# Side-chain changes in a nanobody designed against YhbY

The target is the bacterial ribosome assembly RNA-binding protein YhbY.

Target sequence: MYLIGKPAKYLRGLGHHLSPMAMIGKEGITDNLVAAVDNVLNAHELVKVKLQDGCPYEKKEAAELLAQKTKSAIAQIIGKTFLLYRENKKLKDDKKISVPKK

Starting nanobody, numbered sequentially along its chain: EVQLVESGGGLVQAGGSLGLSCSASGLISNFIIMGWYRQAPGKQREFVARIIGGGDIRYADTVKGRFTISRDNAKNTVYLQMNSLKPEDTAVYYCSSTDANGVEYWGQGTLVTVSS

This is the structural model for those sequences.
Amino acid sequence: MYLIGKPAKYLRGLGHHLSPMAMIGKEGITDNLVAAVDNVLNAHELVKVKLQDGCPYEKKEAAELLAQKTKSAIAQIIGKTFLLYRENKKLKDDKKISVPKK
Amino acid sequence: EVQLVESGGGLVQAGGSLGLSCSASGLISNFIIMGWYRQAPGKQREFVARIIGGGDIRYADTVKGRFTISRDNAKNTVYLQMNSLKPEDTAVYYCSSTDANGVEYWGQGTLVTVSS
């Protein structure tokens, strides 16, 4: 799923300053990568992923596949990076991102 | 080993201002959440403010408009500017940080005393 509107704009702004937290290399989207991305999404609801040299996917394909495997939404695809978002309702309020609704 | 060190606490009169800082040591480049909590004598620790990434900021209702949180990501440092201080702001203030894996780190605390 692709995020649109005010939620997507907010998350793109927030993610602009984040360093990549996961990398997709020549081995592609492995089970270990999916688990690592899942852990970051559980902790922080947002993850920036970078495609390294040798990645067998184009950026749109990689973002869609990883979003599907982690049940997350795509907030942005830009350059060799993309942002995935997944709300974690079990997080305490002081740990949750204040995503605008509209 | 990650350590958080608060500084800037002290005694201040009501209506005054005080700036706190907290530096993280031990090469944690992926601090995602940094924040401040406080604990008054005989009370539970309560949330004050936190900043996520590049600027998702939240304040407790009791400090909104008086306190300002900011961070310097290059220095792994978070700041709390406290203005219009009240005696009820008297507490030990703790710095907190949460890394990319969700691990929380806490400082030792710095005492802020606001006298009338």

All structures and binding outcomes described here are computed predictions, and none is a measurement.

Step 1. The starting nanobody serves as the template, the best design so far, and its CDR3 residue Asp99 is mutated to Arg. The aspartate hydrogen-bonds through its backbone to target His44. In the Arg99 variant, predicted binding is weaker than in the template, and the mutation is dropped. The backbone bond survives, so the contacts do not explain the loss, although the reversal of charge may play a part.

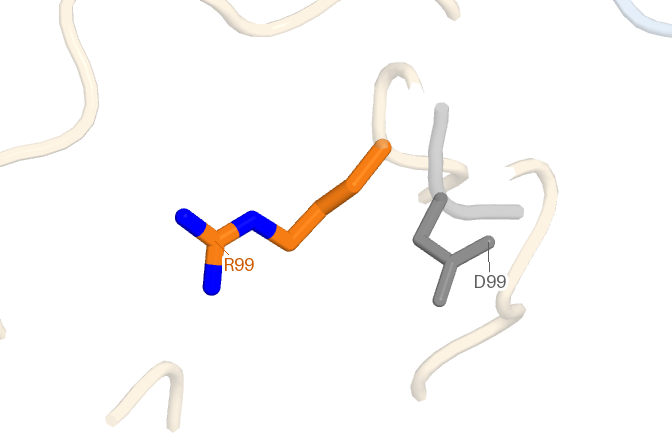
Asp99 to Arg, with the old side chain in gray and the new in orange; target residues, blue in the close-ups, are too distant to be drawn here. Throughout, dashed lines are the polar contacts of just the one model drawn; the description keeps to bonds found in a majority of the models.

Step 2. In CDR2, Ile52, which rests against target Ile97, is mutated to Val. The binding outlook is likely negative, and the template stands. Valine makes no lasting contact with the target. It keeps the branched, nonpolar character of isoleucine but has one carbon fewer, which probably leaves it too short to reach Ile97.

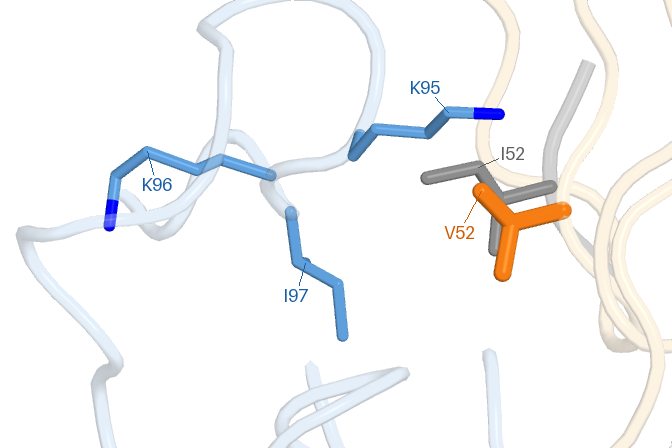
Ile52 to Val, with target Lys95, Lys96 and Ile97.

Step 3. Gly54 of CDR2, which only grazes target Leu14 and His17, is mutated to Ser. The expectation is that binding remains about the same, so the glycine is retained. Serine brushes the same residues just as lightly, suggesting that there is room for a small side chain but no useful partner for its hydroxyl.

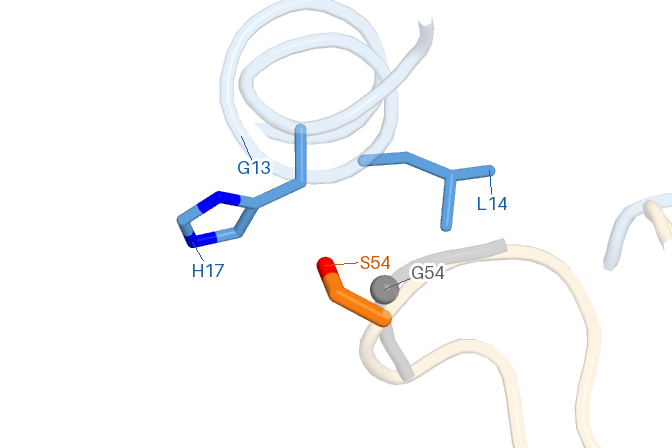
Gly54 to Ser, with target Gly13, Leu14 and His17.

Step 4. The neighbouring Gly55, in marginal contact with target Leu14, is mutated to Ile. Relative to the template, this is predicted to make the nanobody a far better binder, and the variant becomes the new template. Ile55 packs against target Leu14 and His17, while binder Asp56 gives up its contact with Leu14. The gain plausibly comes from covering a nonpolar patch of the target helix with a hydrophobic side chain, which glycine cannot supply.

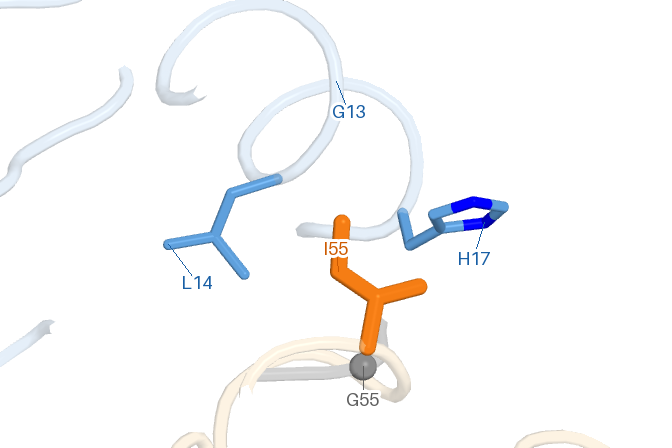
Gly55 to Ile, with target Gly13, Leu14 and His17.

Step 5. In CDR3, Ala100, which lies against target Met21, is mutated to Val. The model output is improved binding, and Val100 joins Ile55 in the template. Valine keeps the Met21 contact, reaches target Val40 and restores a backbone hydrogen bond to target His44 that is also seen in the starting design. Its added methyl groups probably fill the hydrophobic space beside Met21 and Val40 more completely.

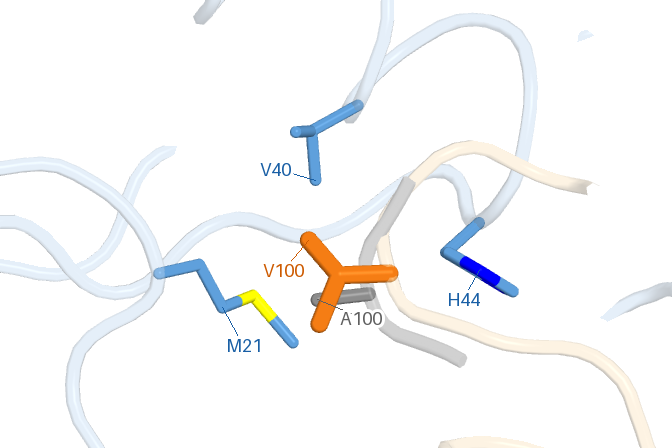
Ala100 to Val, with target Met21, Val40 and His44.

Step 6. Gly102 of CDR3, at the fringe of target Ala43 and His44, is mutated to Thr. In this variant, the modelled association is much weaker than in the template, which keeps its glycine. Threonine settles against Ala43, but binder Ile33 loses its contact with target His44, and binder Ile55 shifts from target His17 to Gly13. A branched side chain here may push the nanobody out of its preferred seating, costing more than the new contact returns.

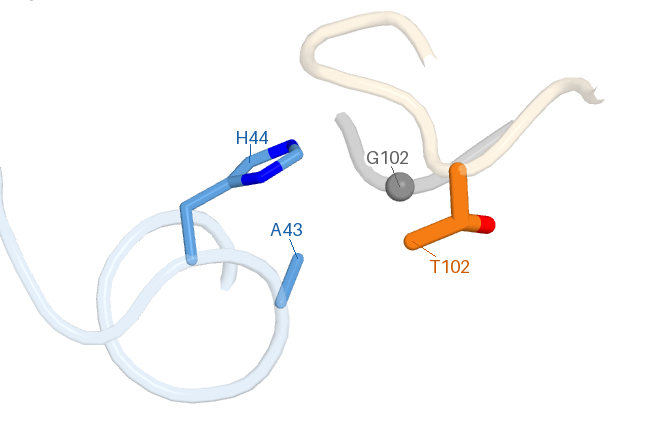
Gly102 to Thr, with target Ala43 and His44.

Step 7. Arg58 of CDR2 is mutated to Asn. The arginine hydrogen-bonds to target Ser98 and to the backbone of target Asp93. The predicted outlook for binding is strongly negative, and the mutation is set aside. Asparagine finds no stable partner on the target. Although its amide can form hydrogen bonds, it is presumably too short to span the gap that arginine crosses.

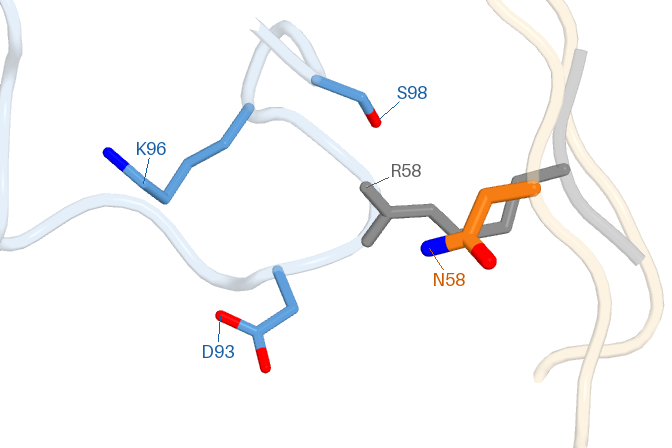
Arg58 to Asn, with target Asp93, Lys96 and Ser98.

Step 8. Asp56 of CDR2 is mutated to Met. The aspartate packs against target Tyr10 and Ser98 and hydrogen-bonds to both, as well as to the Ser98 backbone. The mutation is expected to weaken binding greatly and is not kept. The variant cannot be placed reliably on the target, so its contacts are unknown. A reasonable inference is that a thioether cannot replace the carboxylate as an acceptor for the target's hydroxyl and backbone groups.

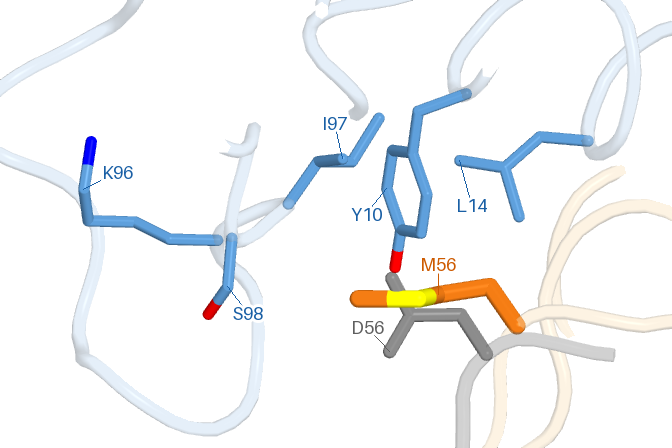
Asp56 to Met, with target Tyr10, Leu14, Lys96, Ile97 and Ser98.

Step 9. Gly53 of CDR2, which skims target Leu14, His17 and Leu18, is mutated to Pro. Compared with the template, the variant is computed to be a poorer binder and is discarded. Proline packs against His17 and Leu18, and binder Ile52 and Asp56 gain contact with Leu14, but binder Ile55 loses His17. The added packing evidently does not pay, perhaps because the rigid ring restricts a loop conformation that glycine allows.

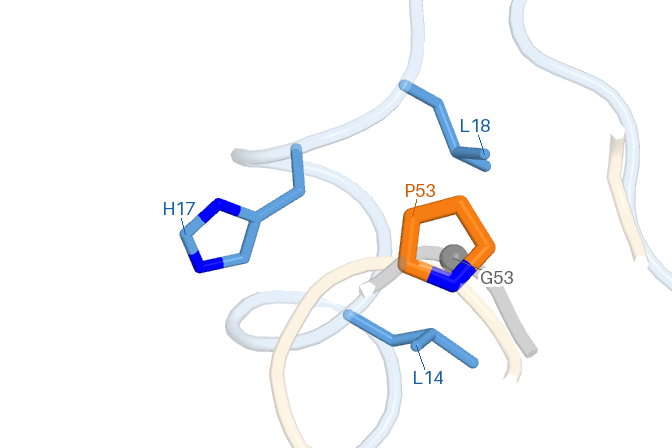
Gly53 to Pro, with target Leu14, His17 and Leu18.

Step 10. Binder Ile52 is mutated to His. In the current template, the isoleucine makes only glancing contact with target Leu14, Lys95, Lys96 and Ile97. The model indicates severely impaired binding, so isoleucine stays. Histidine does pack against Ile97, while binder Ile32 loses contact with target Met21. Together with the valine result, this suggests that the site needs both the length and the aliphatic character of isoleucine, for which a flat, polar ring is a poor substitute.

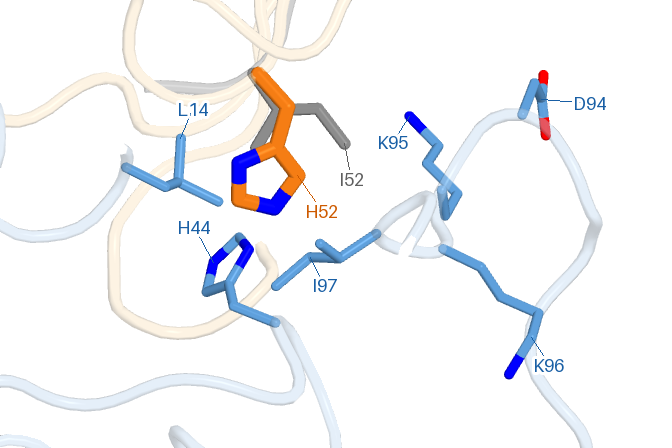
Ile52 to His, with target Leu14, His44 and Asp94 through Ile97.

Step 11. Binder Asp56, with its hydrogen bonds and packing at target Tyr10 and Ser98, is mutated to Leu. In the Leu56 variant, predicted binding is far weaker than in the template, which remains as it is. No dependable arrangement of the complex emerges. Leucine branches much as aspartate does but has no polar atoms in its side chain, so similar shape appears insufficient without the hydrogen bonds.

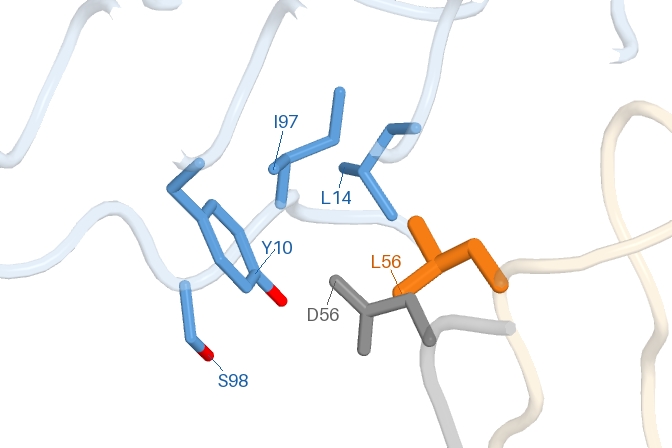
Asp56 to Leu, with target Tyr10, Leu14, Ile97 and Ser98.

Step 12. Arg50 of CDR2 is mutated to Thr. The arginine lies along target Asp94 and hydrogen-bonds to the target backbone at Asp94 and Lys96. The likely effect on binding is negative, and arginine is retained. Threonine keeps only the bond to the Asp94 backbone. Binder Ile52 and Ile55 gain contacts with target Lys95 and Gly13, respectively, but these apparently cannot offset the loss of a long, positive side chain beside an acidic residue.

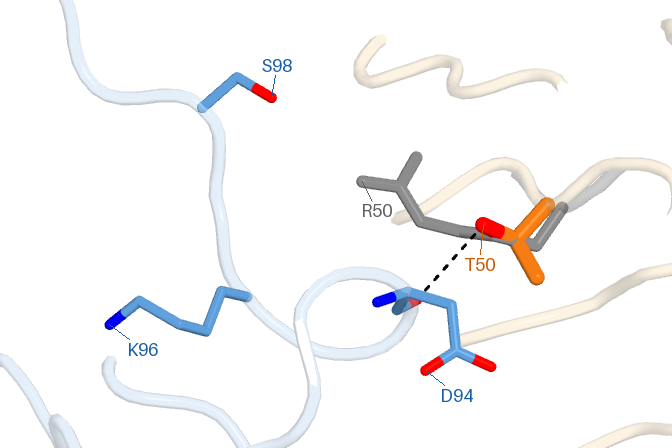
Arg50 to Thr, with target Asp94, Lys96 and Ser98.

Step 13. In CDR1, Ile33, which sits against target His44 and Lys95, is mutated to Leu. The prediction is that this weakens binding, and the template is unchanged. Leucine holds on to Lys95 but not His44. Binder Thr98 also loses its hydrogen bond to Lys95, and binder Ile55 its contact with target His17. Since the two side chains are isomers, the position of the branch probably determines the fit.

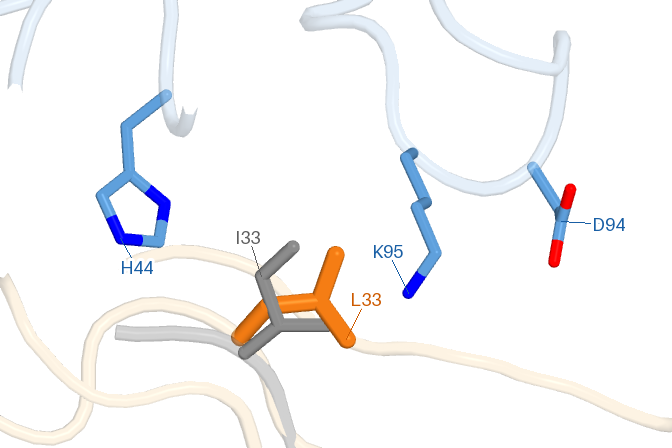
Ile33 to Leu, with target His44, Asp94 and Lys95.

Step 14. Binder Asp56, which bridges target Tyr10 and Ser98, is mutated to Ser. The computed result is greatly impaired binding, and the mutation is rejected. Serine still hydrogen-bonds to Tyr10, but the packing and the bonds to Ser98 disappear. Polarity alone therefore seems inadequate, and holding both partners probably takes the reach and paired oxygens of the carboxylate.

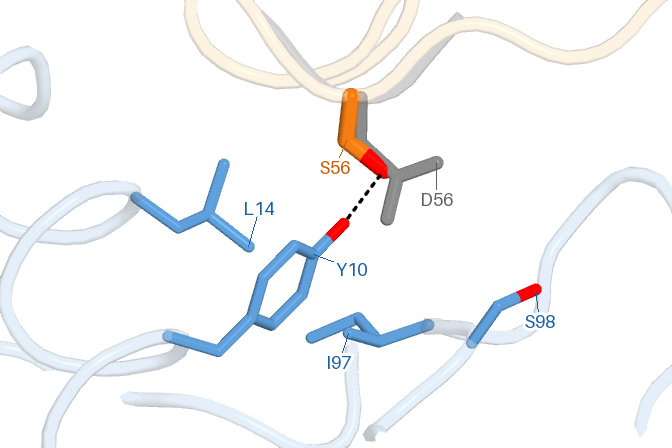
Asp56 to Ser, with target Tyr10, Leu14, Ile97 and Ser98.

Step 15. Binder Asp99, whose backbone bonds to target His44, is mutated to His. Relative to the template, the nanobody becomes a much poorer predicted binder, so aspartate remains. As with arginine, the backbone bond persists and the contacts offer no explanation. Both mutations remove a negative charge and add bulk, which might affect the shape of CDR3 or longer-range attraction to the target.

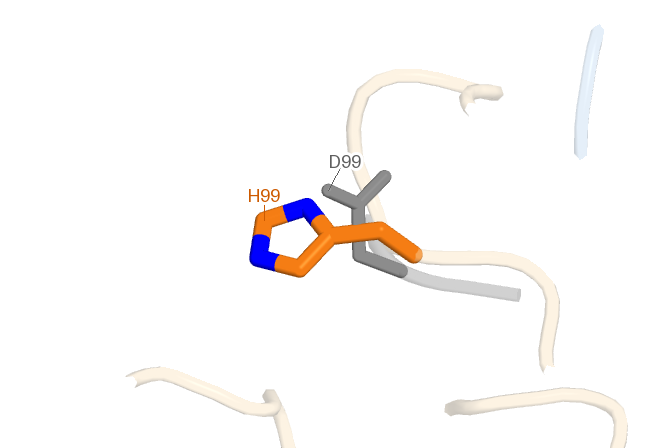
Asp99 to His, with no target residue near enough to be shown.

Step 16. Binder Ile33, packed against target His44 and Lys95, is mutated to Gln. Modelling gives impaired binding, and the mutation is not carried forward. Glutamine keeps the Lys95 contact and adds a hydrogen bond to the backbone of target Asp94, but like leucine it loses His44. The shared loss suggests that nonpolar packing against His44 is worth more here than the new polar bond.

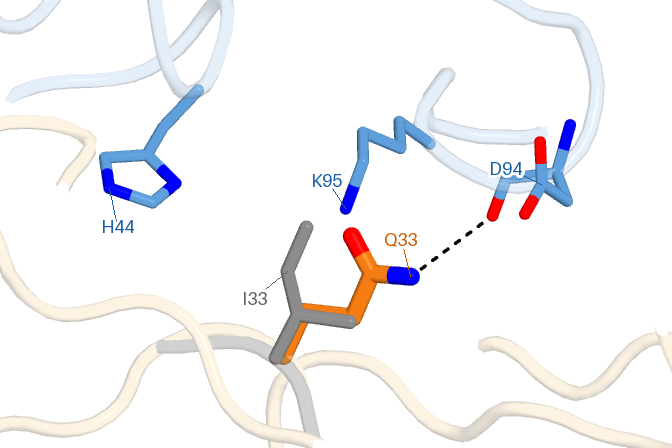
Ile33 to Gln, with target His44, Asp94 and Lys95.

Step 17. Asn30 of CDR1, which has no persistent contact with the target, is mutated to Gln. In the Gln30 variant, predicted binding is stronger than in the template, and the mutation is adopted alongside Ile55 and Val100. Glutamine rests against target Ser19 and hydrogen-bonds to its backbone, while binder Ile55 exchanges target His17 for Gly13. The extra methylene probably brings the same amide group within reach of the target loop.

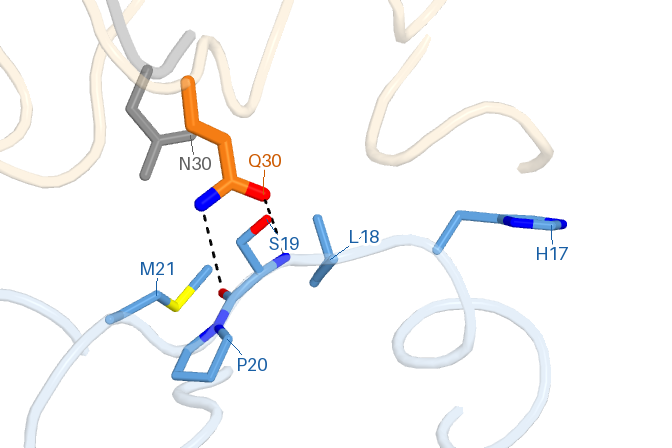
Asn30 to Gln, with target His17 through Met21.

Step 18. In CDR3, Thr98, which packs against target His44 and hydrogen-bonds to target Lys95, is mutated to Leu. The binding outlook is likely neutral, and the template keeps threonine. Leucine gives up the hydrogen bond but packs against both residues. Nonpolar contact with the lysine may roughly compensate for the lost polar interaction.

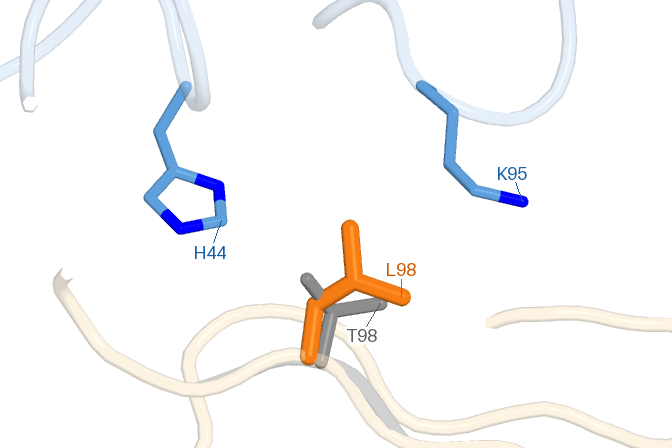
Thr98 to Leu, with target His44 and Lys95.

Step 19. Binder Asp56 is mutated to Phe. In this template, the aspartate touches target Ile97 in addition to its packing and hydrogen bonds at target Tyr10 and Ser98. The mutation is expected to weaken binding sharply and is dropped. As with methionine and leucine, the position of the nanobody is too uncertain for contacts to be assigned. The bulky ring presumably cannot satisfy the polar groups that aspartate engages.

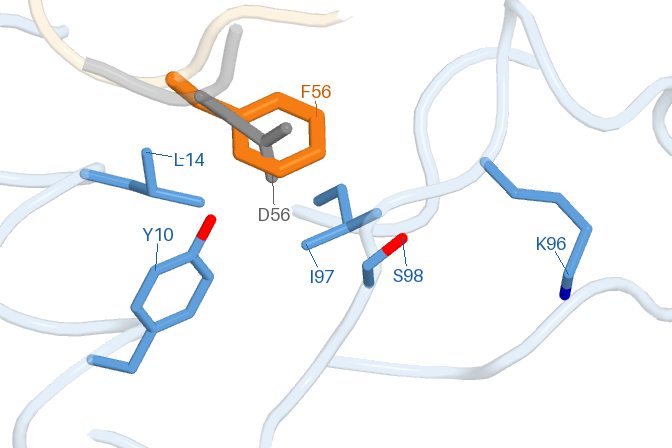
Asp56 to Phe, with target Tyr10, Leu14, Lys96, Ile97 and Ser98.

The best design overall combines Asn30 to Gln, Gly55 to Ile and Ala100 to Val. It is predicted to bind far better than the starting nanobody, and its interface is modelled with confidence.

Final sequence: EVQLVESGGGLVQAGGSLGLSCSASGLISQFIIMGWYRQAPGKQREFVARIIGGIDIRYADTVKGRFTISRDNAKNTVYLQMNSLKPEDTAVYYCSSTDVNGVEYWGQGTLVTVSS

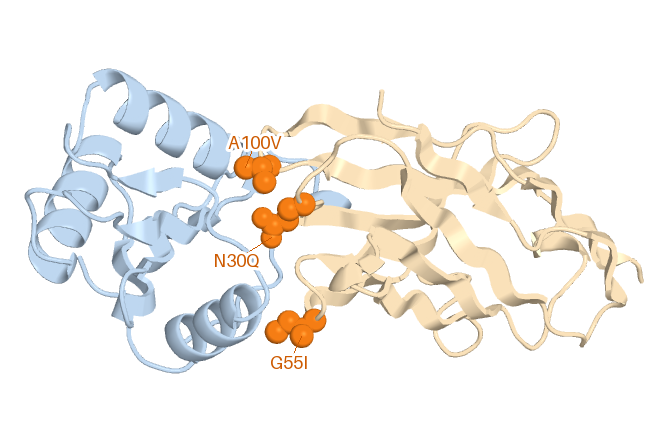
The final complex, with the target in pale blue, the binder in pale orange and the side chains that differ from the start as orange spheres.

The predictions favor a binder with a polar grip on the target segment from Asp93 to Ser98. This calls for aspartate at binder position 56, linking target Tyr10 and Ser98, and for long arginines at 50 and 58 that reach the target backbone. Binder Tyr37 and Phe47 also engage target Asp94, and binder Glu104 forms a salt bridge with target Lys95, although no step tests their importance.

Around this polar core, the predictions favor closely fitted aliphatic side chains on the binder: Ile55 against target Leu14, Val100 against target Met21 and Val40, Ile33 against target His44 and Lys95, and Ile52 beside target Ile97. Glutamine at binder position 30 extends the interface to target Ser19. Serine at binder position 54 and leucine at 98 are tolerated without evident benefit.

The changes to avoid in the binder, on the same computed evidence, are hydrophobic residues or serine at 56, shorter replacements for the arginines, and substitutes for Ile33 or Ile52, even conservative ones. The predictions also favor keeping Asp99 over arginine or histidine, Gly53 over proline and Gly102 over threonine. A new contact appears to help only when it outweighs what the mutation disturbs elsewhere.